# Fitting a minibinder to an archaeal acyltransferase

How do you hold on to a surface that mixes greasy side chains, small residues with accessible backbone, and charged groups? Hydrophobic patches need covering, yet burying a polar group without a partner is costly. That is the problem posed by this site on an acyltransferase from a Candidatus Lokiarchaeota archaeon.

The target: MKIGNNCHISQKAIPDPLLPELIEFEDGSGCGIGVKLLTHNAMNIQHGSFSFGPIKIGKNARIGAYSVVLPGVTIGEGSIIGANSLVSEDIPPFSIAFGSPAKVVRELTEDEKKMVNKDY

The starting binder, 72 residues long: MSKFLERLREEYGFDDDDFELFQLIAEQIDDPEEAAIAIADFYAIFQGEDDDDEVEELMERFVRAAEEEANQ

Folding the sequences together gives this model.
Amino acid sequence: MKIGNNCHISQKAIPDPLLPELIEFEDGSGCGIGVKLLTHNAMNIQHGSFSFGPIKIGKNARIGAYSVVLPGVTIGEGSIIGANSLVSEDIPPFSIAFGSPAKVVRELTEDEKKMVNKDY
Amino acid sequence: MSKFLERLREEYGFDDDDFELFQLIAEQIDDPEEAAIAIADFYAIFQGEDDDDEVEELMERFVRAAEEEANQ
Repeated sequence: MKIGNNCHISQKAIPDPLLPELIEFEDGSGCGIGVKLLTHNAMNIQHGSFSFGPIKIGKNARIGAYSVVLPGVTIGEGSIIGANSLVSEDIPPFSIAFGSPAKVVRELTEDEKKMVNKDY
Repeated sequence: MSKFLERLREEYGFDDDDFELFQLIAEQIDDPEEAAIAIADFYAIFQGEDDDDEVEELMERFVRAAEEEANQ
């Protein structure tokens, strides 16, 4: 994996062992307990297909516990993914998203943007 | 759902923005236990809590609060 400065990656996170070099955490980003980062997708193996793709977690973005991130997803800077989410599409920056599939529910407030953009 | 959030607000001191977000989570997640876990995880993120054991304990406490409301 490519890991930036000051990342907050749970020791209980589960990066895909198959192509971990395709996972990038930009500075200040992180993920919680039980988060699965998949660079390959065998969900349709019954139909004889696989997909491969990189995952990029933007600067200061956070992935909530027990979420699954599918191959090829980019999570934008400062965005927060709620727990137990299935992230199947790119998430725009400075957004709060959750669900299965994850959907943006609102943008960060100006105070929240200041909190997530602080350099430590 | 709302009663458990009000109790948690009193115990943990949620500000207005956090409370509005947690209400939205509770409205969109039907399973009260799953909603409580998600709310606890958001709260931990906002508090800067990176210790997995502390986060898991917080989740258990929020789940317990949701279970107590369901038994009323």

Every structure and every effect on binding here comes from a computer model, not from measurement. Each mutant is built from, and compared with, the best binder so far: the incumbent.

## 1. D41M and D50T

The binder's D41 rests on target G64, A65 and A83 and hydrogen-bonds to the A65 backbone. Its D50 hydrogen-bonds to target H8 and forms a salt bridge with R62. This mutant is predicted to underperform the starting design by far, with no reliable docking. Losing either set of polar contacts could be responsible.

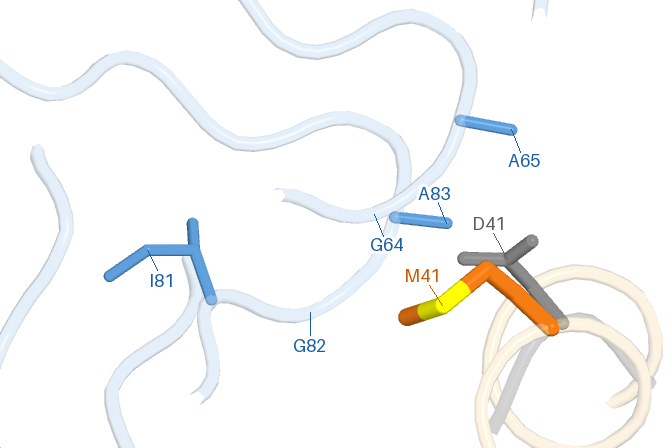
D41M near target G64, A65 and A83, with the old side chain gray, the new one orange and target residues blue. The close-ups each come from a single predicted structure, whose polar contacts are dashed; the discussion ignores those that don't recur across predictions.

## 2. I25V

I25, in the binder's second helix, lies against target F98. With I25V, the binder appears in the model to bind more tightly. Valine keeps the contact with one carbon fewer, perhaps fitting the ring more comfortably. This mutant becomes the incumbent.

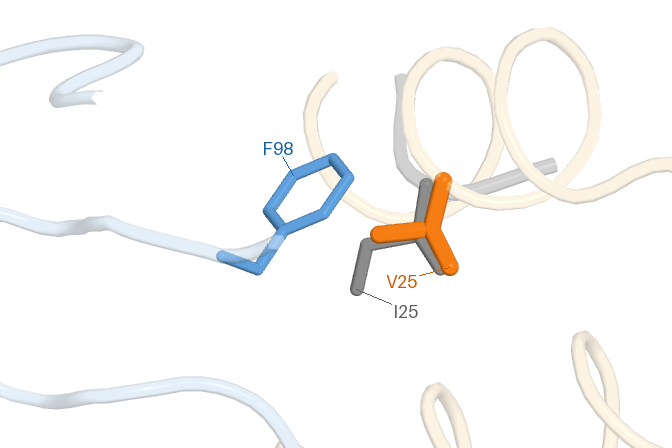
I25V beside target F98.

## 3. D41Y and E56T

D41 bonds to the target's backbone, while binder E56 pairs with target K12 and leans on I33. The model suggests that these substitutions leave affinity far lower than before. Tyrosine bonds to the backbone of target I63 instead of A65, threonine loses the salt bridge, and binder V55 and M59 lose their contacts. The bulky ring, the missing charge or both may loosen the fourth helix.

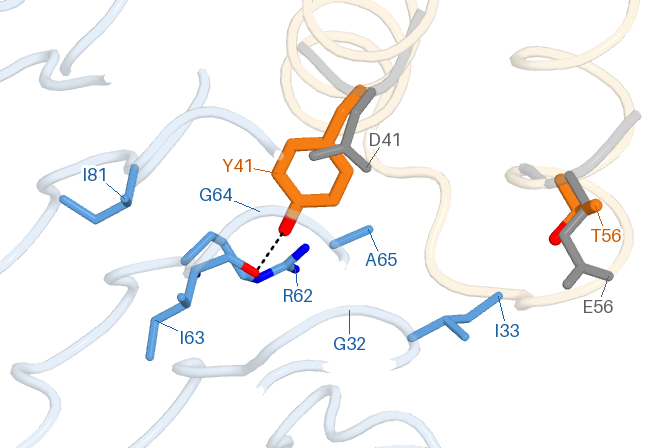
D41Y and E56T, with target I33, I63, G64 and A65.

## 4. L24I, F46E, D52F and M59A

Binder L24, F46 and M59 cover target V105, I80 and Y66 respectively, and D52 hydrogen-bonds to target S10. The modelled interface after these substitutions is plausibly far less stable, and no trustworthy pose emerges. Placing a charge by hydrophobic I80 is one suspect among several.

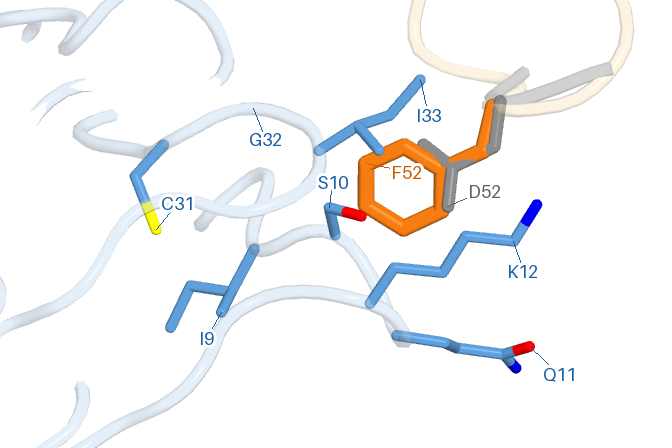
D52F near target S10, K12 and I33, with the mutant laid onto the earlier design's pose.

## 5. D50Y, E57A, L58R and A65V

Of these binder residues, only D50 steadily touches the target, at H8 and R62. Following the substitutions, the binder is expected to bind about as tightly as the incumbent, which stays. Tyrosine lies against both partners and the other three remain out of contact. Packing may compensate for the lost salt bridge.

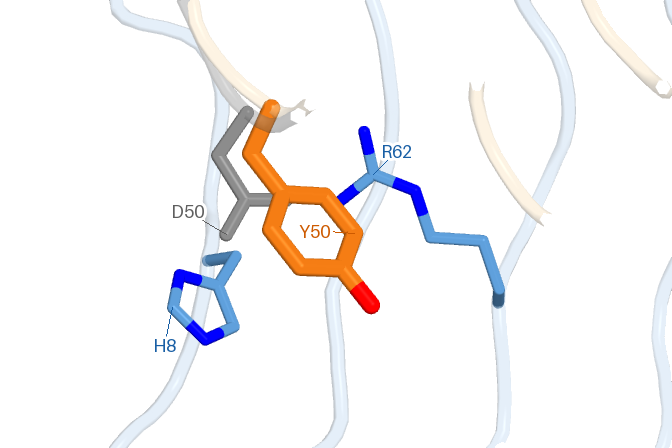
D50Y with target H8 and R62.

## 6. L21T, Q28L, F46E and D52E

Binder L21, Q28 and F46 sit on target I96, F98 and I80, while D52 meets S10 and I33. The mutant is predicted to fall far short of the incumbent, and the model cannot place it with confidence. Making two hydrophobic contacts polar is a likely cost, though no substitution is isolated.

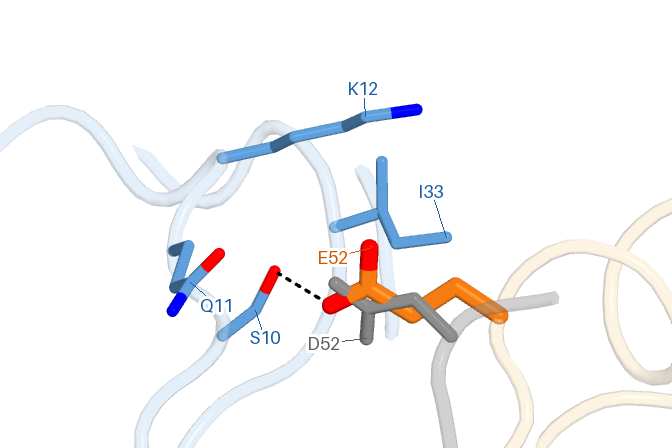
D52E near target S10, K12 and I33.

## 7. Q28L and V55S

The binder's Q28 touches target F98, and its V55 touches target I33. With this pair, predicted binding appears weaker. Leucine still meets F98 and binder F46 gains target M115, but serine only grazes I33. Uncovering that isoleucine may be the problem, although Q28L could contribute.

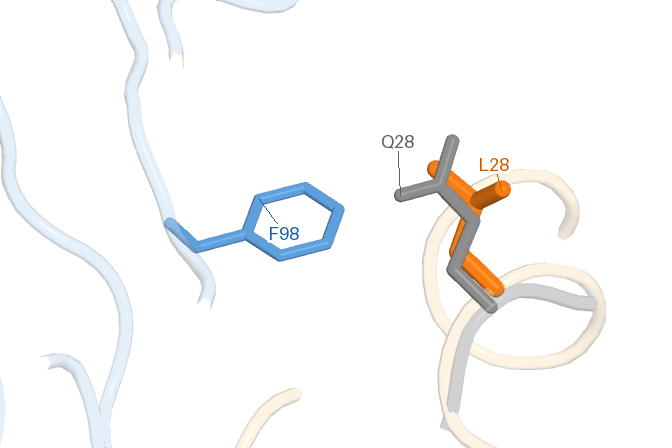
Q28L beside target F98.

## 8. D18R, L24P, D50Q and E56T

Binder D18 sits near the like-charged target E112, L24 covers target V105, and D50 and E56 both form salt bridges. The model suggests far lower affinity and finds no convincing pose. Any charge relief from arginine is probably outweighed by a mid-helix proline and the removal of two acidic partners.

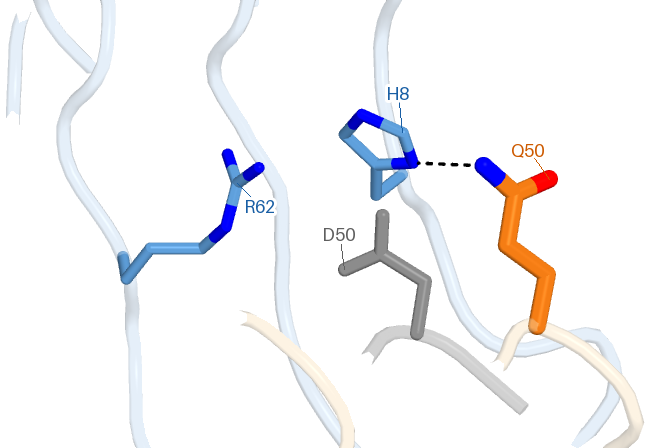
D50Q with target H8 and R62.

## 9. D50E

D50 reaches from a binder loop to target H8 and R62. The computed interface after D50E is plausibly as stable as before. Glutamate keeps the hydrogen bond and salt bridge, so the loop seems to accommodate the extra length. The incumbent stays.

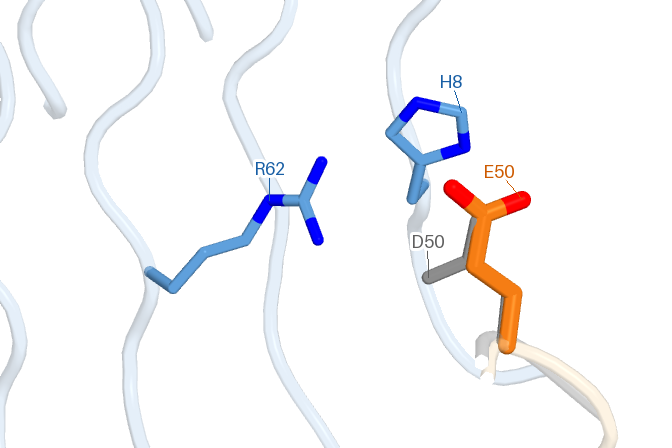
D50E with target H8 and R62.

## 10. V25S

The binder's V25 lies on target F98. Following V25S, the binder is expected to bind far less tightly. Serine still touches the ring and binder D52 gains a bond to the target Q11 backbone, but the D50 salt bridge and the M59 contact with target Y66 disappear. Taken with I25V, this suggests a need for a side chain that is compact and also hydrophobic.

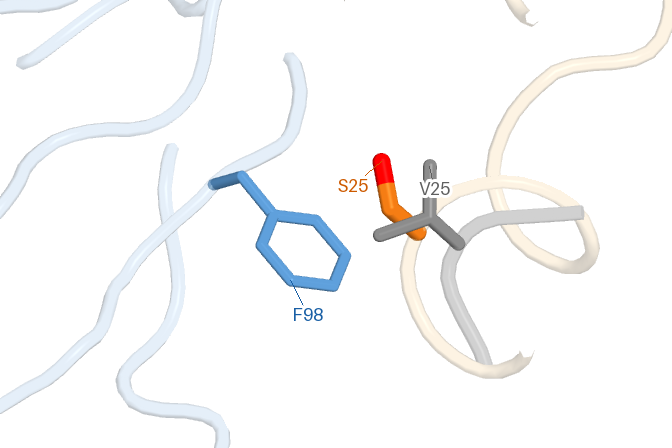
V25S beside target F98.

## 11. Q28R and A38I

Binder Q28 rests on target F98, and A38 only brushes target A83. This mutant is predicted to outperform the incumbent, and replaces it. Isoleucine now packs against A83, perhaps filling a gap. Arginine stays on F98, where its positive charge could suit the aromatic ring. Either or both may account for the gain.

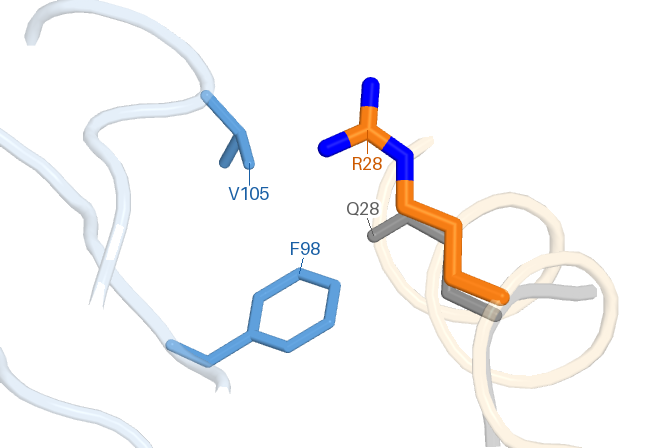
Q28R with target F98 and V105.

## 12. S2P, E34N, D41N and D50E

Binder S2 has no lasting target contact, E34 skims target N84, D41 bonds to the target A65 backbone, and D50 pairs with target R62. With these four substitutions, the binder appears to bind more tightly in the model, and all are carried forward.

N34 gains a hydrogen bond to N84, N41 and E50 keep their predecessors' contacts, and P2 stays clear. The new bond may help, as may shedding a charge in the close quarters at position 41. D50E alone made little difference earlier.

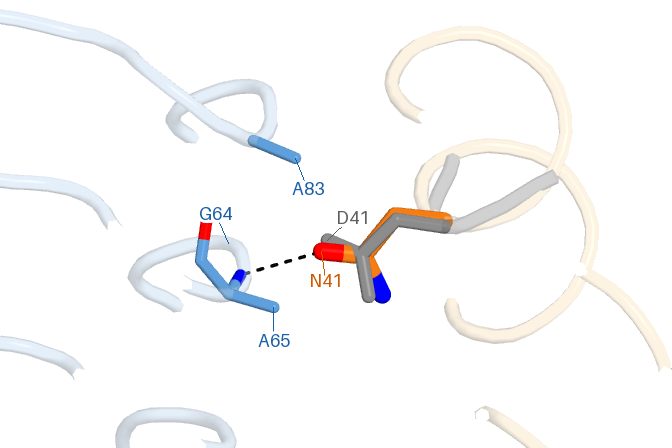
D41N with target G64, A65 and A83.

## 13. A70L

A70, near the binder's C-terminus, makes no steady contact. The model suggests that A70L leaves affinity about where it was. Leucine does not engage the target either, and it is not kept.

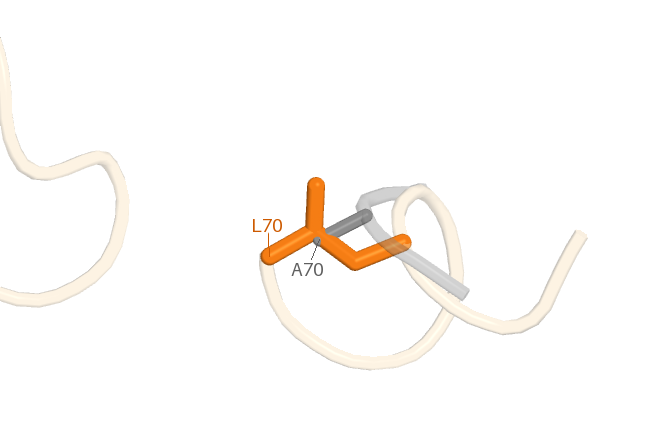
A70L, with no target residue close enough to draw.

## 14. N34D, F42A, I45T and E50M

Binder F42 spans target I80, G82, I96 and F98, and I45 covers R62 and I80. N34 bonds to target N84, and E50 pairs with R62. The predicted interface after these substitutions is plausibly much less stable, with no dependable docking. Removing the central phenyl ring probably leaves a cavity, but the other changes may share the blame.

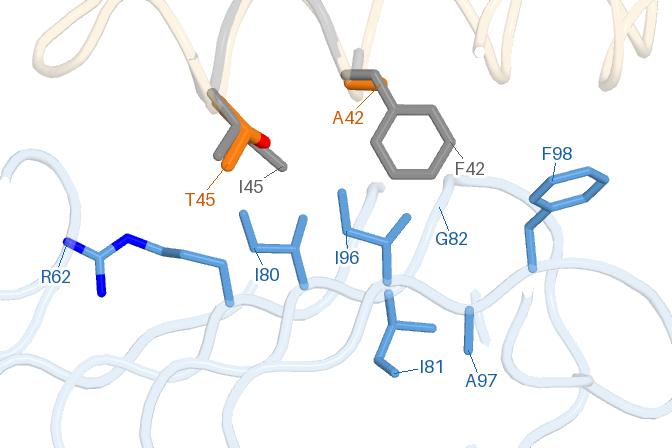
F42A and I45T near target R62, I80, I96 and F98, with the mutant laid onto the earlier design's pose.

## 15. F46M

The binder's F46 contacts target I80 and M115. Following F46M, binding is expected to be about as tight as the incumbent's. Methionine keeps I80 and trades M115 for E112, suggesting that hydrophobic cover matters more here than aromaticity. F46 stays.

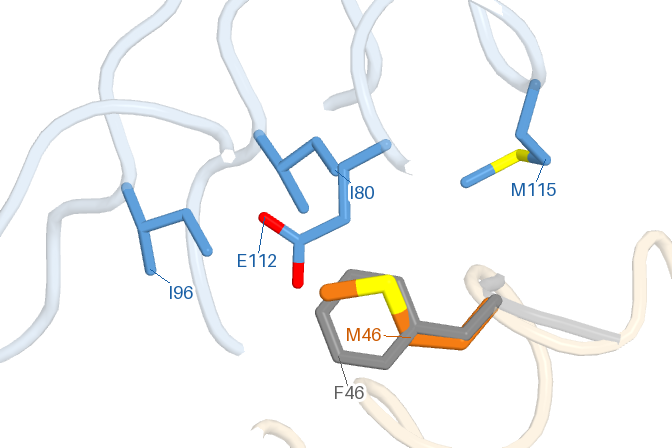
F46M with target I80, E112 and M115.

## 16. L21Q

Binder L21 sits against target I96. The mutant is predicted to underperform the incumbent. Glutamine leaves I96 to hydrogen-bond with target R106, and binder F46 loses target I80. That bond and small gains elsewhere apparently cannot repay the lost hydrophobic packing.

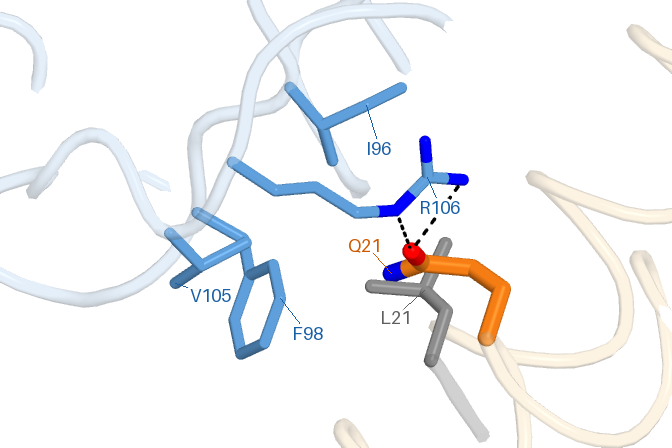
L21Q with target I96 and R106.

## 17. R28P

R28 lies on target F98, late in the binder's second helix. With R28P, modelled binding appears far weaker. Proline still touches F98, so the contacts do not explain the drop. It lacks a backbone NH and may distort the helix.

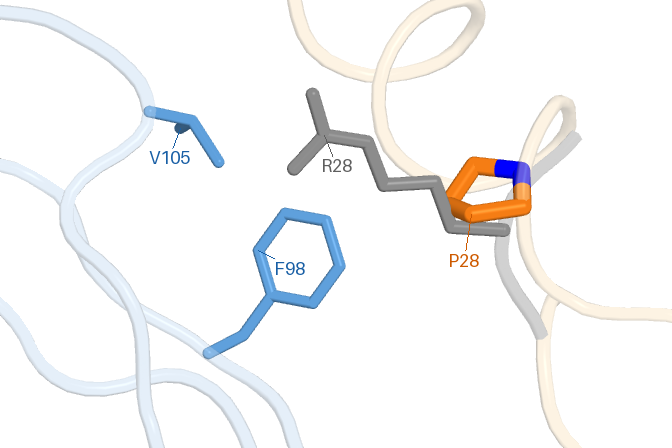
R28P with target F98 and V105.

## 18. L24I and Y43F

Binder L24 covers target V105, while Y43 has no steady target contact. The model suggests that the pair leaves affinity roughly unchanged. Isoleucine shifts to target F98, seemingly an even hydrophobic trade, and F43 stays out of contact. Neither is kept.

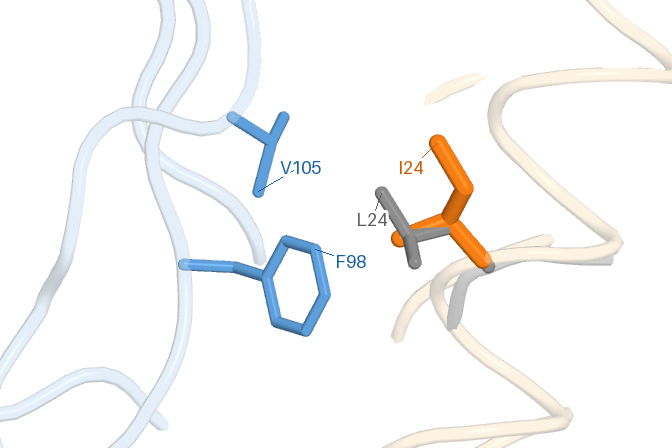
L24I with target F98 and V105.

## What this target wants

The best design is mutant 12, which carries S2P, I25V, Q28R, E34N, A38I, D41N and D50E. It is predicted to bind far better than the start, with a confidently modelled interface.

Its sequence: MPKFLERLREEYGFDDDDFELFQLVAERIDDPENAAIIIANFYAIFQGEEDDDEVEELMERFVRAAEEEANQ

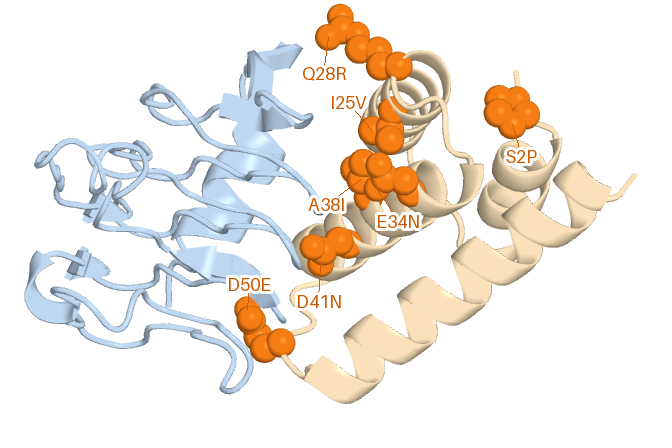
The final complex, with the target pale blue, the binder pale orange and side chains that differ from the start as orange spheres.

The predictions favor hydrophobic cover over target I80, I96, F98 and V105, supplied by binder L21, L24, V25, F42, I45 and F46. At position 25 they prefer valine to isoleucine or serine, while 24 and 46 tolerate similar hydrophobic residues. Arginine at 28 and isoleucine at 38, against target F98 and A83, are favored as a pair.

Among polar contacts, the predictions favor asparagines at binder 34 and 41, bonding to target N84 and the A65 backbone, though these arrived together with other changes. Binder 50 accepts either acid, or apparently tyrosine, beside target H8 and R62. D52, E56 and M59 hold the fourth helix against target S10, K12, I33 and Y66, but were changed only in combinations.

The predictions argue against polar replacements in the hydrophobic patch at 21 and 25 and against proline in the second helix. Less certainly, they also disfavor a bulky residue at 41, a charge at 46 and stripping away the ring at 42.